Mutations in a minibinder against a gammaproteobacterial thioesterase

The binder covered a patch of a thioesterase from Gammaproteobacteria made up of the enzyme's N-terminal strand and the hydrophobic face of a neighboring helix. All structures and effects on binding described here were computed, and none was tested by experiment.

Target sequence: MRITAADAGEETLTIVMPLKPEFERQAGTGQFHGGPIAALIDTAGCFALIMLQGHGVPTVNFRTDYLRPAVNTSLTAIAKVRRVGRLVGVVDVDVFDDDTRLVAVGRGTFGSQGD

Starting binder, a helical design of 76 residues: SLSMAELAAAFNLRRAGRIAAEFDSRRELRRFRRRVDRIMAESRRRGLSFEETQDRLERAFDDFLRAVAEARRRRQ

Computed backbone of the complex, before any changes:
């Protein structure tokens, strides 16, 4: 998992997560389990806010919607900050496969005071 | 705001901290933190690209994972 783009002006962050055996739903299937995808969304949302604020932030909650199977692909998460409020920040995350198909979406709410 | 290189360092430190807590790997984590500090200092001093800095951080993280796995096997 690595950061490939960060743009404070656009308030966006991009993370790429390669497929690894421990992320597979069943060994040898090449299909991502839902857990790793949810972790990618939480991480991308969290670090989009850390980029803007310069400190760690706790997750309050996040929602993940799985739209398509992710098979034999890396995943690209694009986080977009919607708001940084006094108490909480909200970030939207889109997750794409290598063919730019949208495989998952999520929204996270994070504490903006720090952790 | 943080630079991309500082953000990548924070990213890998947070990942390593979670693993160290799960596998009681405080020694390996301290060694990894010192290595991250050296990478960041060298990156600033030499003007390394973000890609070069992130590659060094990723290699350091992979070495941390191997050290955790090795330490765990020695306890068994």
């Amino acid at each position: 998992m690595r950061i490939t783009a960060a743009d404070a002006g656009e308030e966006t962050l991009t993370i790429v997560m390669p497929l690894k055996p421990e992320f597979e739903r069943q060994a040898g299937t090449g299909q991502f389990h839902g857990g790793p995808i949810a972790a990618l969304i939480d991480t991308a949302g969290c670090f989009a806010l850390i980029m803007l604020q310069g400190h760690g932030v706790p997750t309050v909650n996040f929602r993940t919607d799985y739209l398509r199977p992710a098979v034999n692909t890396s995943l690209t998460a694009i986080a977009k900050v919607r708001r940084v409020g006094r108490l909480v920040g909200v970030v939207d995350v889109d997750v794409f496969d290598d063919d730019t198909r949208l495989v998952a979406v999520g929204r996270g709410t994070f504490g903006s005071q720090g952790d | 705001s943080l630079s991309m290189a500082e953000l990548a360092a924070a990213f890998n430190l947070r990942r390593a901290g979670r693993i160290a807590a799960e596998f009681d790997s405080r020694r390996e984590l301290r060694r990894f933190r010192r290595r991250v500090d050296r990478i960041m200092a060298e990156s600033r001093r030499r003007g390394l690209s973000f890609e070069e800095t992130q590659d060094r951080l990723e290699r350091a993280f992979d070495d941390f994972l191997r050290a955790v796995a090795e330490a765990r096997r020695r306890r068994q």

At the start, Leu7 and Phe11 on the binder's first helix lay against a nonpolar surface around target Ile3 and Phe47. On the third helix, binder Gln54 hydrogen-bonded to the backbone of target Ile3, while binder Asp55 and Glu58 formed salt bridges with target Arg2. Each round mutated the best binder so far, called the parent, and was compared with it.

Round 1. Leu7→Phe, in the first helix, made predicted binding weaker. The leucine had nestled among target Ile3, Phe47, Ile50 and Met51, whereas the mutant could not be placed reliably on the target. A rigid aromatic ring was probably too bulky for that space.

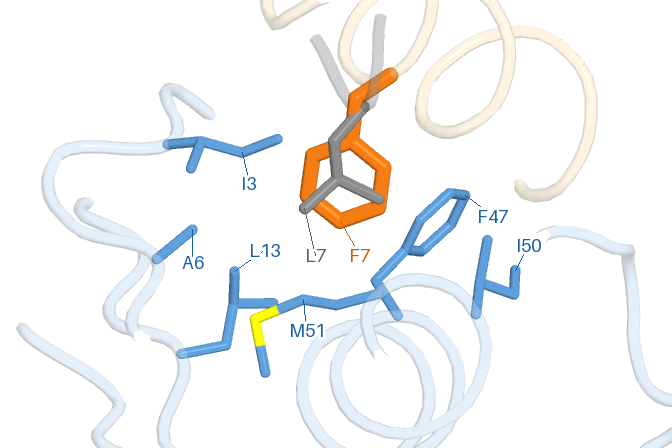
Leu7→Phe, with the old side chain in gray, the new one in orange, and target residues including Ile3, Phe47, Ile50 and Met51 in blue. In every panel, a dashed line is a polar contact in that particular model; the description keeps to bonds found in a majority of the models.

Round 2. Ala8→Trp, Arg14→Phe, Gln54→Trp and Glu58→Asp together scored below the parent. In the parent, Arg14 had paired with target Asp115, and Gln54 and Glu58 had held the target's N-terminal strand. No dependable bound structure emerged, so the loss could not be traced to any one mutation.

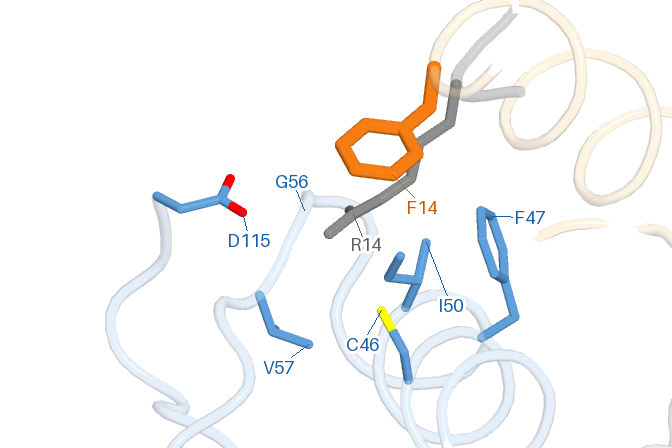
Arg14→Phe, with the variant overlaid on the parent's pose, near target Cys46, Phe47, Ile50 and Asp115.

Round 3. With Leu2→Glu, Leu7→Met and Phe50→Arg, computed binding went down. Leu2 had rested on target Gly54, Leu7 had filled the hydrophobic patch, and Phe50 had grazed target Ile3. The mutant's placement was uncertain, but two new charges may have suited these uncharged surroundings poorly.

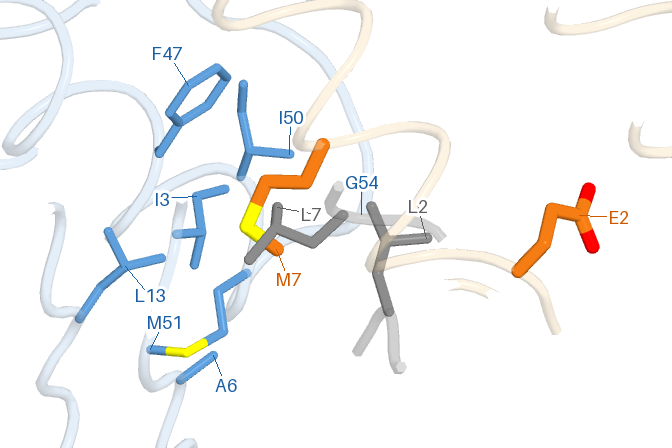
Leu7→Met and Leu2→Glu beside target Ile3, Phe47, Met51 and Gly54.

Round 4. Leu2→Glu alone was predicted to be damaging. The leucine, in the binder's N-terminal loop, had leaned on target Gly54, and without it no convincing complex formed. A carboxylate there would plausibly give up water without finding a compensating charge.

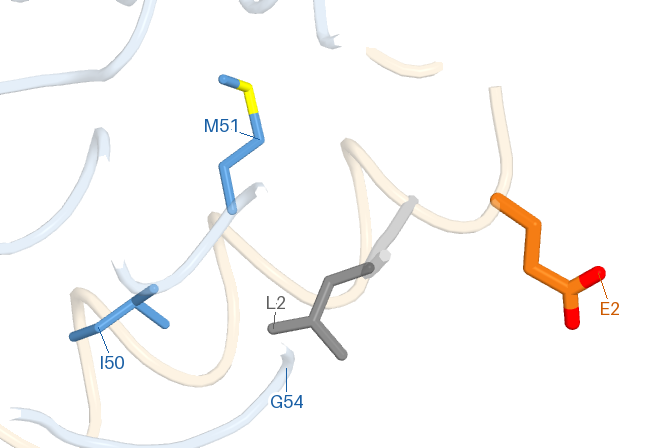
Leu2→Glu, superimposed on the parent's pose, with target Ile50, Met51 and Gly54.

Round 5. Met4→Trp, Leu7→Val, Gln54→Asp and Asp55→Gln gave lower predicted affinity. These mutations altered the first helix's packing, from target Ala5 and Ala6 across to Phe47, along with the third helix's polar links to target Arg2 and Ile3. The modeled complex was too uncertain to show which mattered.

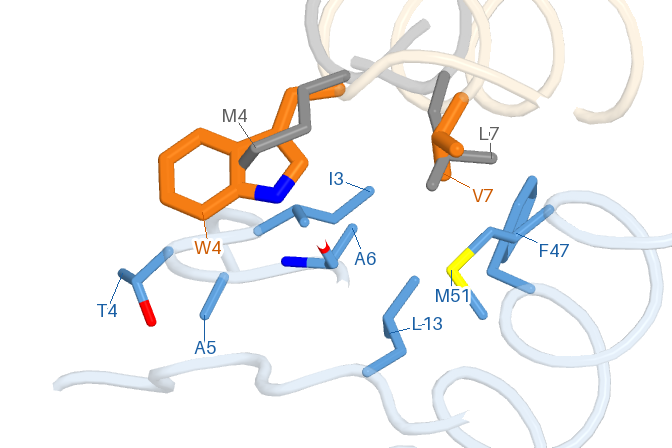
Leu7→Val and Met4→Trp near target Ile3, Ala5, Ala6 and Phe47.

Round 6. Phe11→Leu, Arg15→Gln and Leu65→Glu made predicted binding far stronger, and this design became the parent. Leu11 kept the phenylalanine's contacts except target Thr43, and Gln15 settled against target Met1, which arginine had only brushed. Glu65 gave the third helix a new salt bridge to target Lys20, although it also came near the like charge of target Glu22. Elsewhere, binder Ala10, Arg14 and Arg18 gained contacts with target Phe47, Asp42 and Thr43, respectively. The first helix may have seated better, but the three contributions were not separated.

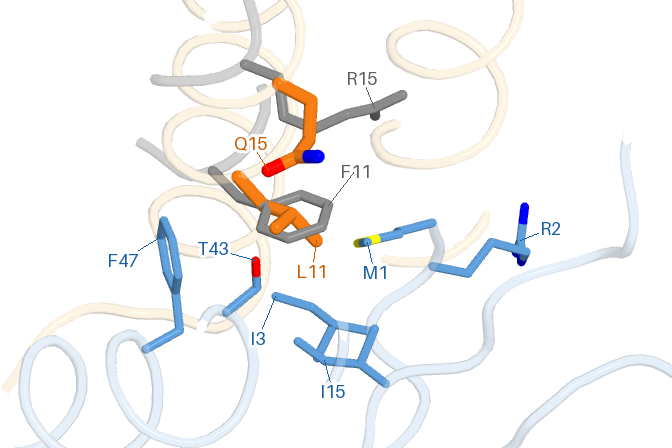
Phe11→Leu and Arg15→Gln among target Met1, Ile3, Ile15, Thr43 and Phe47.

Round 7. Glu58→Asn, in the third helix, was predicted to be advantageous and was kept. Glutamate had formed a salt bridge with target Arg2, while asparagine only skimmed target Met1 and Arg2. The contacts did not explain the gain.

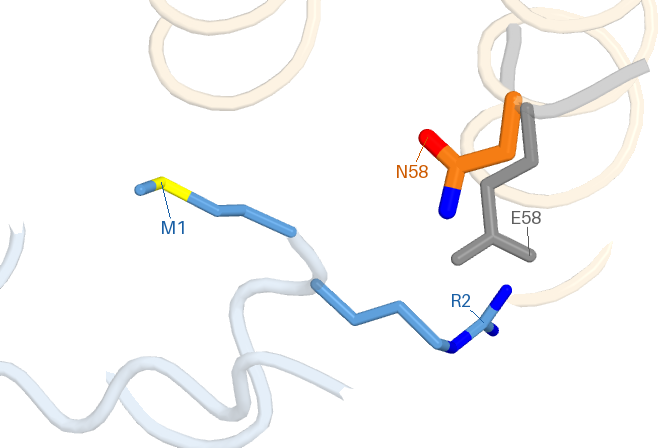
Glu58→Asn next to target Met1 and Arg2.

Round 8. Ala10→Leu left predicted affinity about the same and was not carried forward. Both side chains reached from the first helix to target Phe47, and the larger one found no additional partner.

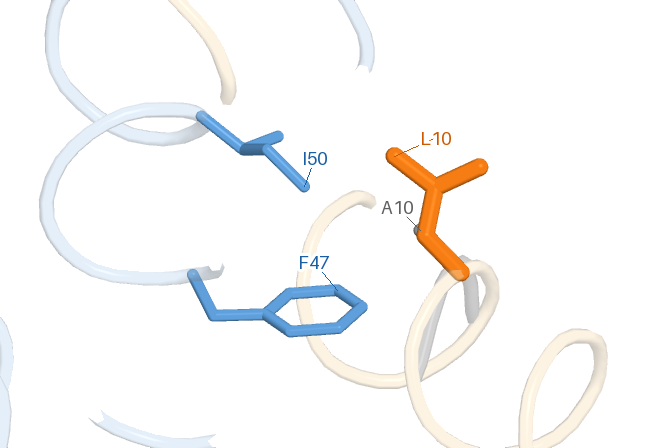
Ala10→Leu beside target Phe47 and Ile50.

Round 9. Gln54→Asn lowered computed binding. Glutamine had lain against target Arg2 and Ile3 and hydrogen-bonded to the latter's backbone, but asparagine, one methylene shorter, scarcely reached Ile3. Binder Phe50 also lost that residue, among other shifts, while binder Gln15 gained a hydrogen bond to the backbone of target Met1. In this parent, the shorter amide apparently could not span the gap.

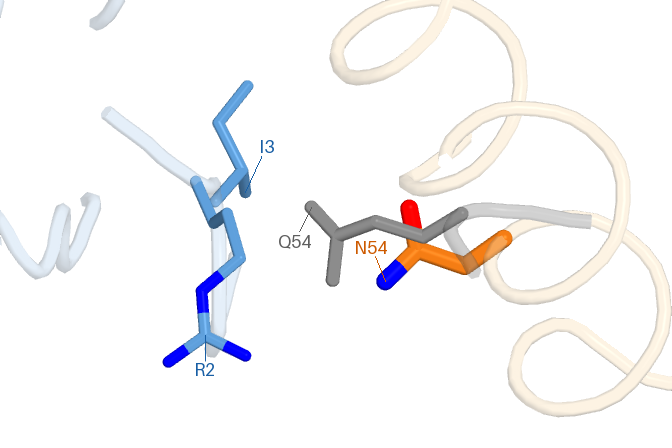
Gln54→Asn with target Arg2 and Ile3.

Round 10. Glu22→Arg, Gln54→Asn and Phe61→Leu scored below the parent. Binder position 22 made no lasting target contact with either side chain, and Leu61 lost a faint touch on target Lys20. Asn54 again missed the backbone hydrogen bond, which may have been enough to account for the result.

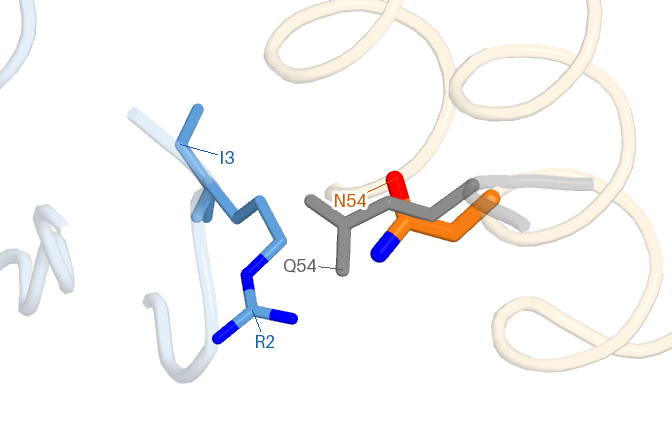
Gln54→Asn alongside target Arg2 and Ile3.

Round 11. With Met4→Ala, Arg14→Phe, Asp24→Gly and Gln54→Asn, predicted affinity was higher, and all four passed into the new parent. Phe14 lay against target Phe47, giving up arginine's salt bridge to target Asp42. Ala4 kept only a light contact with target Ala6, and Gly24 sat in a loop off the interface. This time Asn54 did hydrogen-bond to the backbone of target Ile3. Binder Ser1 and Ala8 gained packing against target Leu52 and Ile3, respectively, while binder Arg18 and Asp55 lost salt bridges. Trimming position 4 may have let the binder approach the strand more closely, though no variant isolated that effect.

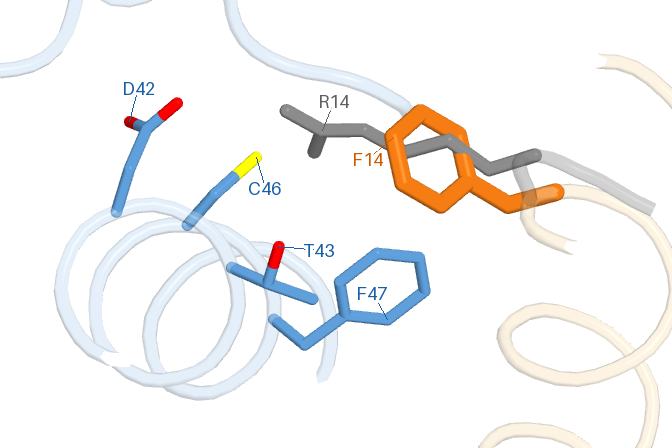
Arg14→Phe near target Asp42, Thr43, Cys46 and Phe47.

Round 12. Leu2→Trp, Ala8→Val and Asn12→Glu made predicted binding far weaker. Trp2 reached target Ile50 and exchanged a backbone hydrogen bond with target Met51 for one to target Gly54. Val8 still met target Ile3, and Glu12 lost a slight contact with target Met1. Binder Leu7 came off target Phe47 and Asn54 lost its hydrogen bond, suggesting that added bulk displaced the central contacts.

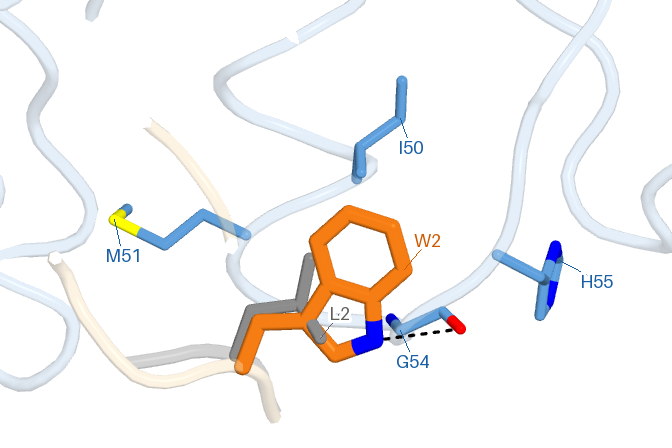
Leu2→Trp beside target Ile50, Met51, Gly54 and His55.

Round 13. After Ala4→Glu, Ala8→Arg, Gln15→Glu and Asn58→Gln, computed binding went down sharply. Glu4 pressed against target Ala6, Glu15 preserved the contacts with target Met1, and Gln58 let go of target Arg2. Arg8 hydrogen-bonded to the backbone of target Ile3, but Asn54 no longer did, and binder Leu7 lost target Phe47. Longer side chains at positions 4 and 8 may have propped the interface open.

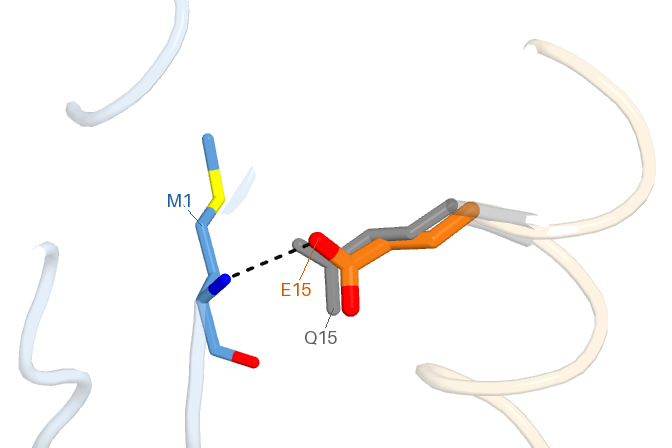
Gln15→Glu with target Met1.

Round 14. Asn12→His, Phe14→Val and Glu65→Arg were predicted to be damaging. His12 gained contact with target Arg2, but Val14 hardly reached target Phe47. Arg65 paired with target Glu22 while placing its positive charge beside target Lys20, the glutamate's former partner. Both the lost aromatic packing and the repulsion could have contributed.

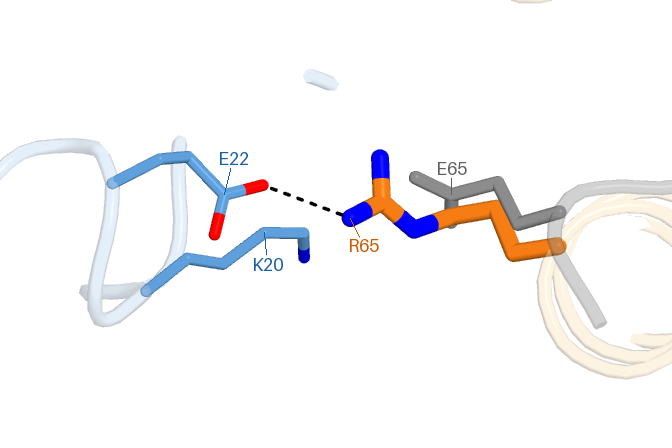
Glu65→Arg near target Lys20 and Glu22.

Round 15. Ser1→Thr was predicted to be tolerated, with no clear change, so the parent stayed. Serine's packing against target Leu52 gave way to glancing contacts with target Ala8, Met51, Leu52 and Gly54. An extra methyl group at the chain's end seemed to matter little.

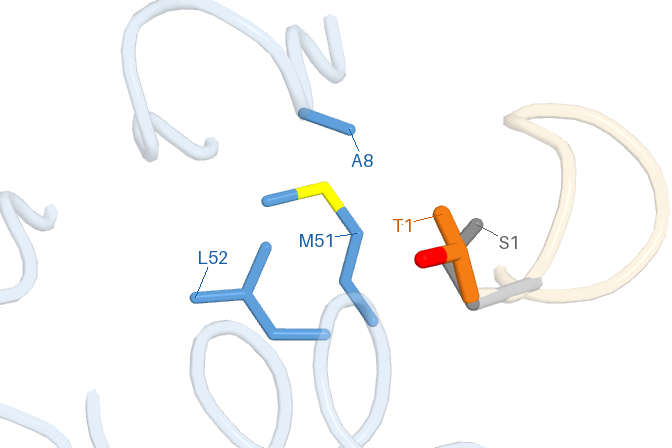
Ser1→Thr among target Ala8, Met51 and Leu52.

Round 16. Ala10→Leu, Asn12→Val, Phe14→Trp and Ser43→Ala scored about level with the parent and were not kept. Leu10 lay more fully on target Phe47, and Trp14 covered both that ring and target Thr43. Binder Val12 and Ala43 had no steady partners on the target, and binder Ala8 lost target Ile3. The extra hydrophobic coverage brought no net predicted benefit.

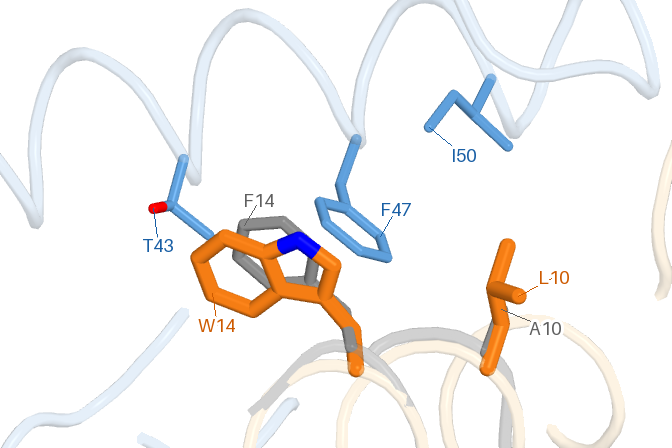
Phe14→Trp and Ala10→Leu with target Thr43, Phe47 and Ile50.

Round 17. Leu11→Phe, Asn12→Ala and Phe14→Glu gave much lower predicted affinity. Phe11 added contacts with target Ile15 and Thr43, but binder Ala8 came away from target Ile3, and Ala12 made no steady contact. Glu14 put a carboxylate against the nonpolar ring of target Phe47. That mismatch was a plausible cause, as was crowding at position 11, which would agree with round 6.

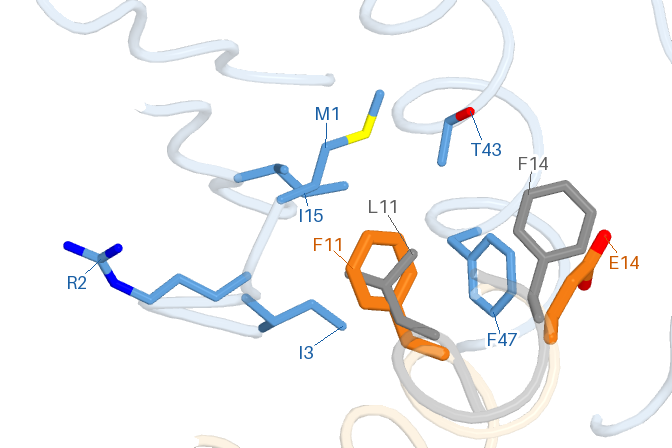
Leu11→Phe and Phe14→Glu among target Met1, Ile3, Ile15, Thr43 and Phe47.

Round 18. Ala4→Glu, Ala8→Leu, Arg18→Gln and Asn54→Thr scored far below the parent. Glu4 met target Ala6, Leu8 touched target Ile3 less than alanine had, and position 18 remained out of contact. Thr54 lost the backbone hydrogen bond, while binder Ser1 and Leu7 parted from target Leu52 and Phe47, respectively. As in round 13, larger residues facing the strand may have held the binder away.

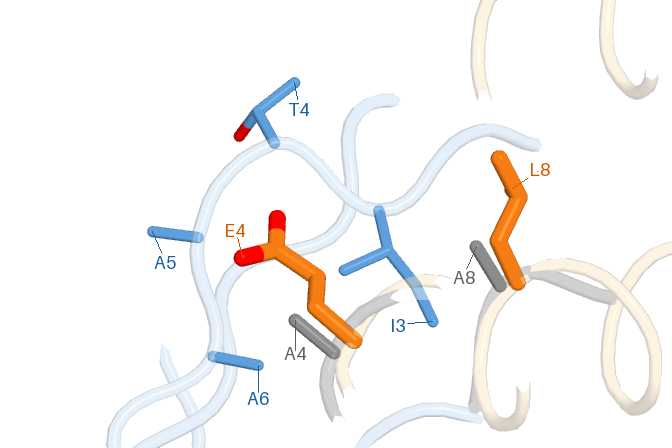
Ala4→Glu and Ala8→Leu along target Ile3, Thr4, Ala5 and Ala6.

The best design overall came from round 11, with far stronger predicted binding than the start and a confidently modeled interface. It carried Met4→Ala, Phe11→Leu, Arg14→Phe, Arg15→Gln, Asp24→Gly, Gln54→Asn, Glu58→Asn and Leu65→Glu.

Final binder: SLSAAELAAALNLFQAGRIAAEFGSRRELRRFRRRVDRIMAESRRRGLSFEETNDRLNRAFDDFERAVAEARRRRQ

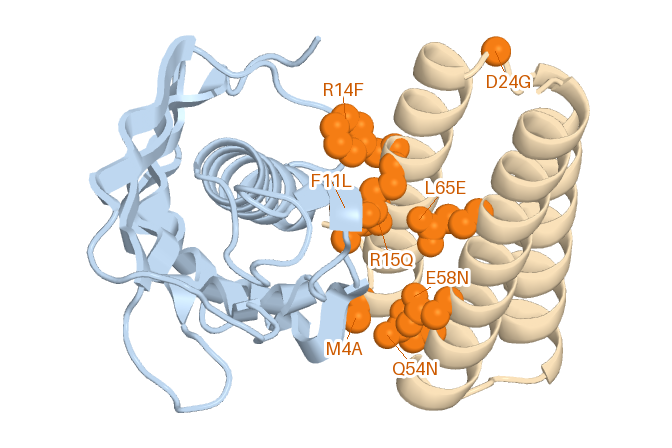
The whole final complex, with the target in pale blue, the binder in pale orange and the side chains that differ from the start as orange spheres.

The predictions favored a close hydrophobic fit over target Ile3 and Phe47, with leucines at binder positions 7 and 11, an aromatic ring at 14, and Leu2 and Phe50 in support. Around this core they favored neutral amides: binder Gln15 and Asn54 hydrogen-bonding to the backbone of target Met1 and Ile3, and binder Asn58 beside target Arg2. Asn54 made its bond only in designs with alanine at both positions 4 and 8. An acidic residue at binder position 65 complemented target Lys20.

The predictions disfavored phenylalanine at binder position 7, glutamate at 2 or 14, larger side chains at 4 and 8, and arginine at 65, although most of these were seen only alongside other mutations. Additional contacts did not reliably raise predicted affinity, and every variant that visibly lost the hydrogen bond from position 54 to target Ile3 scored below its parent.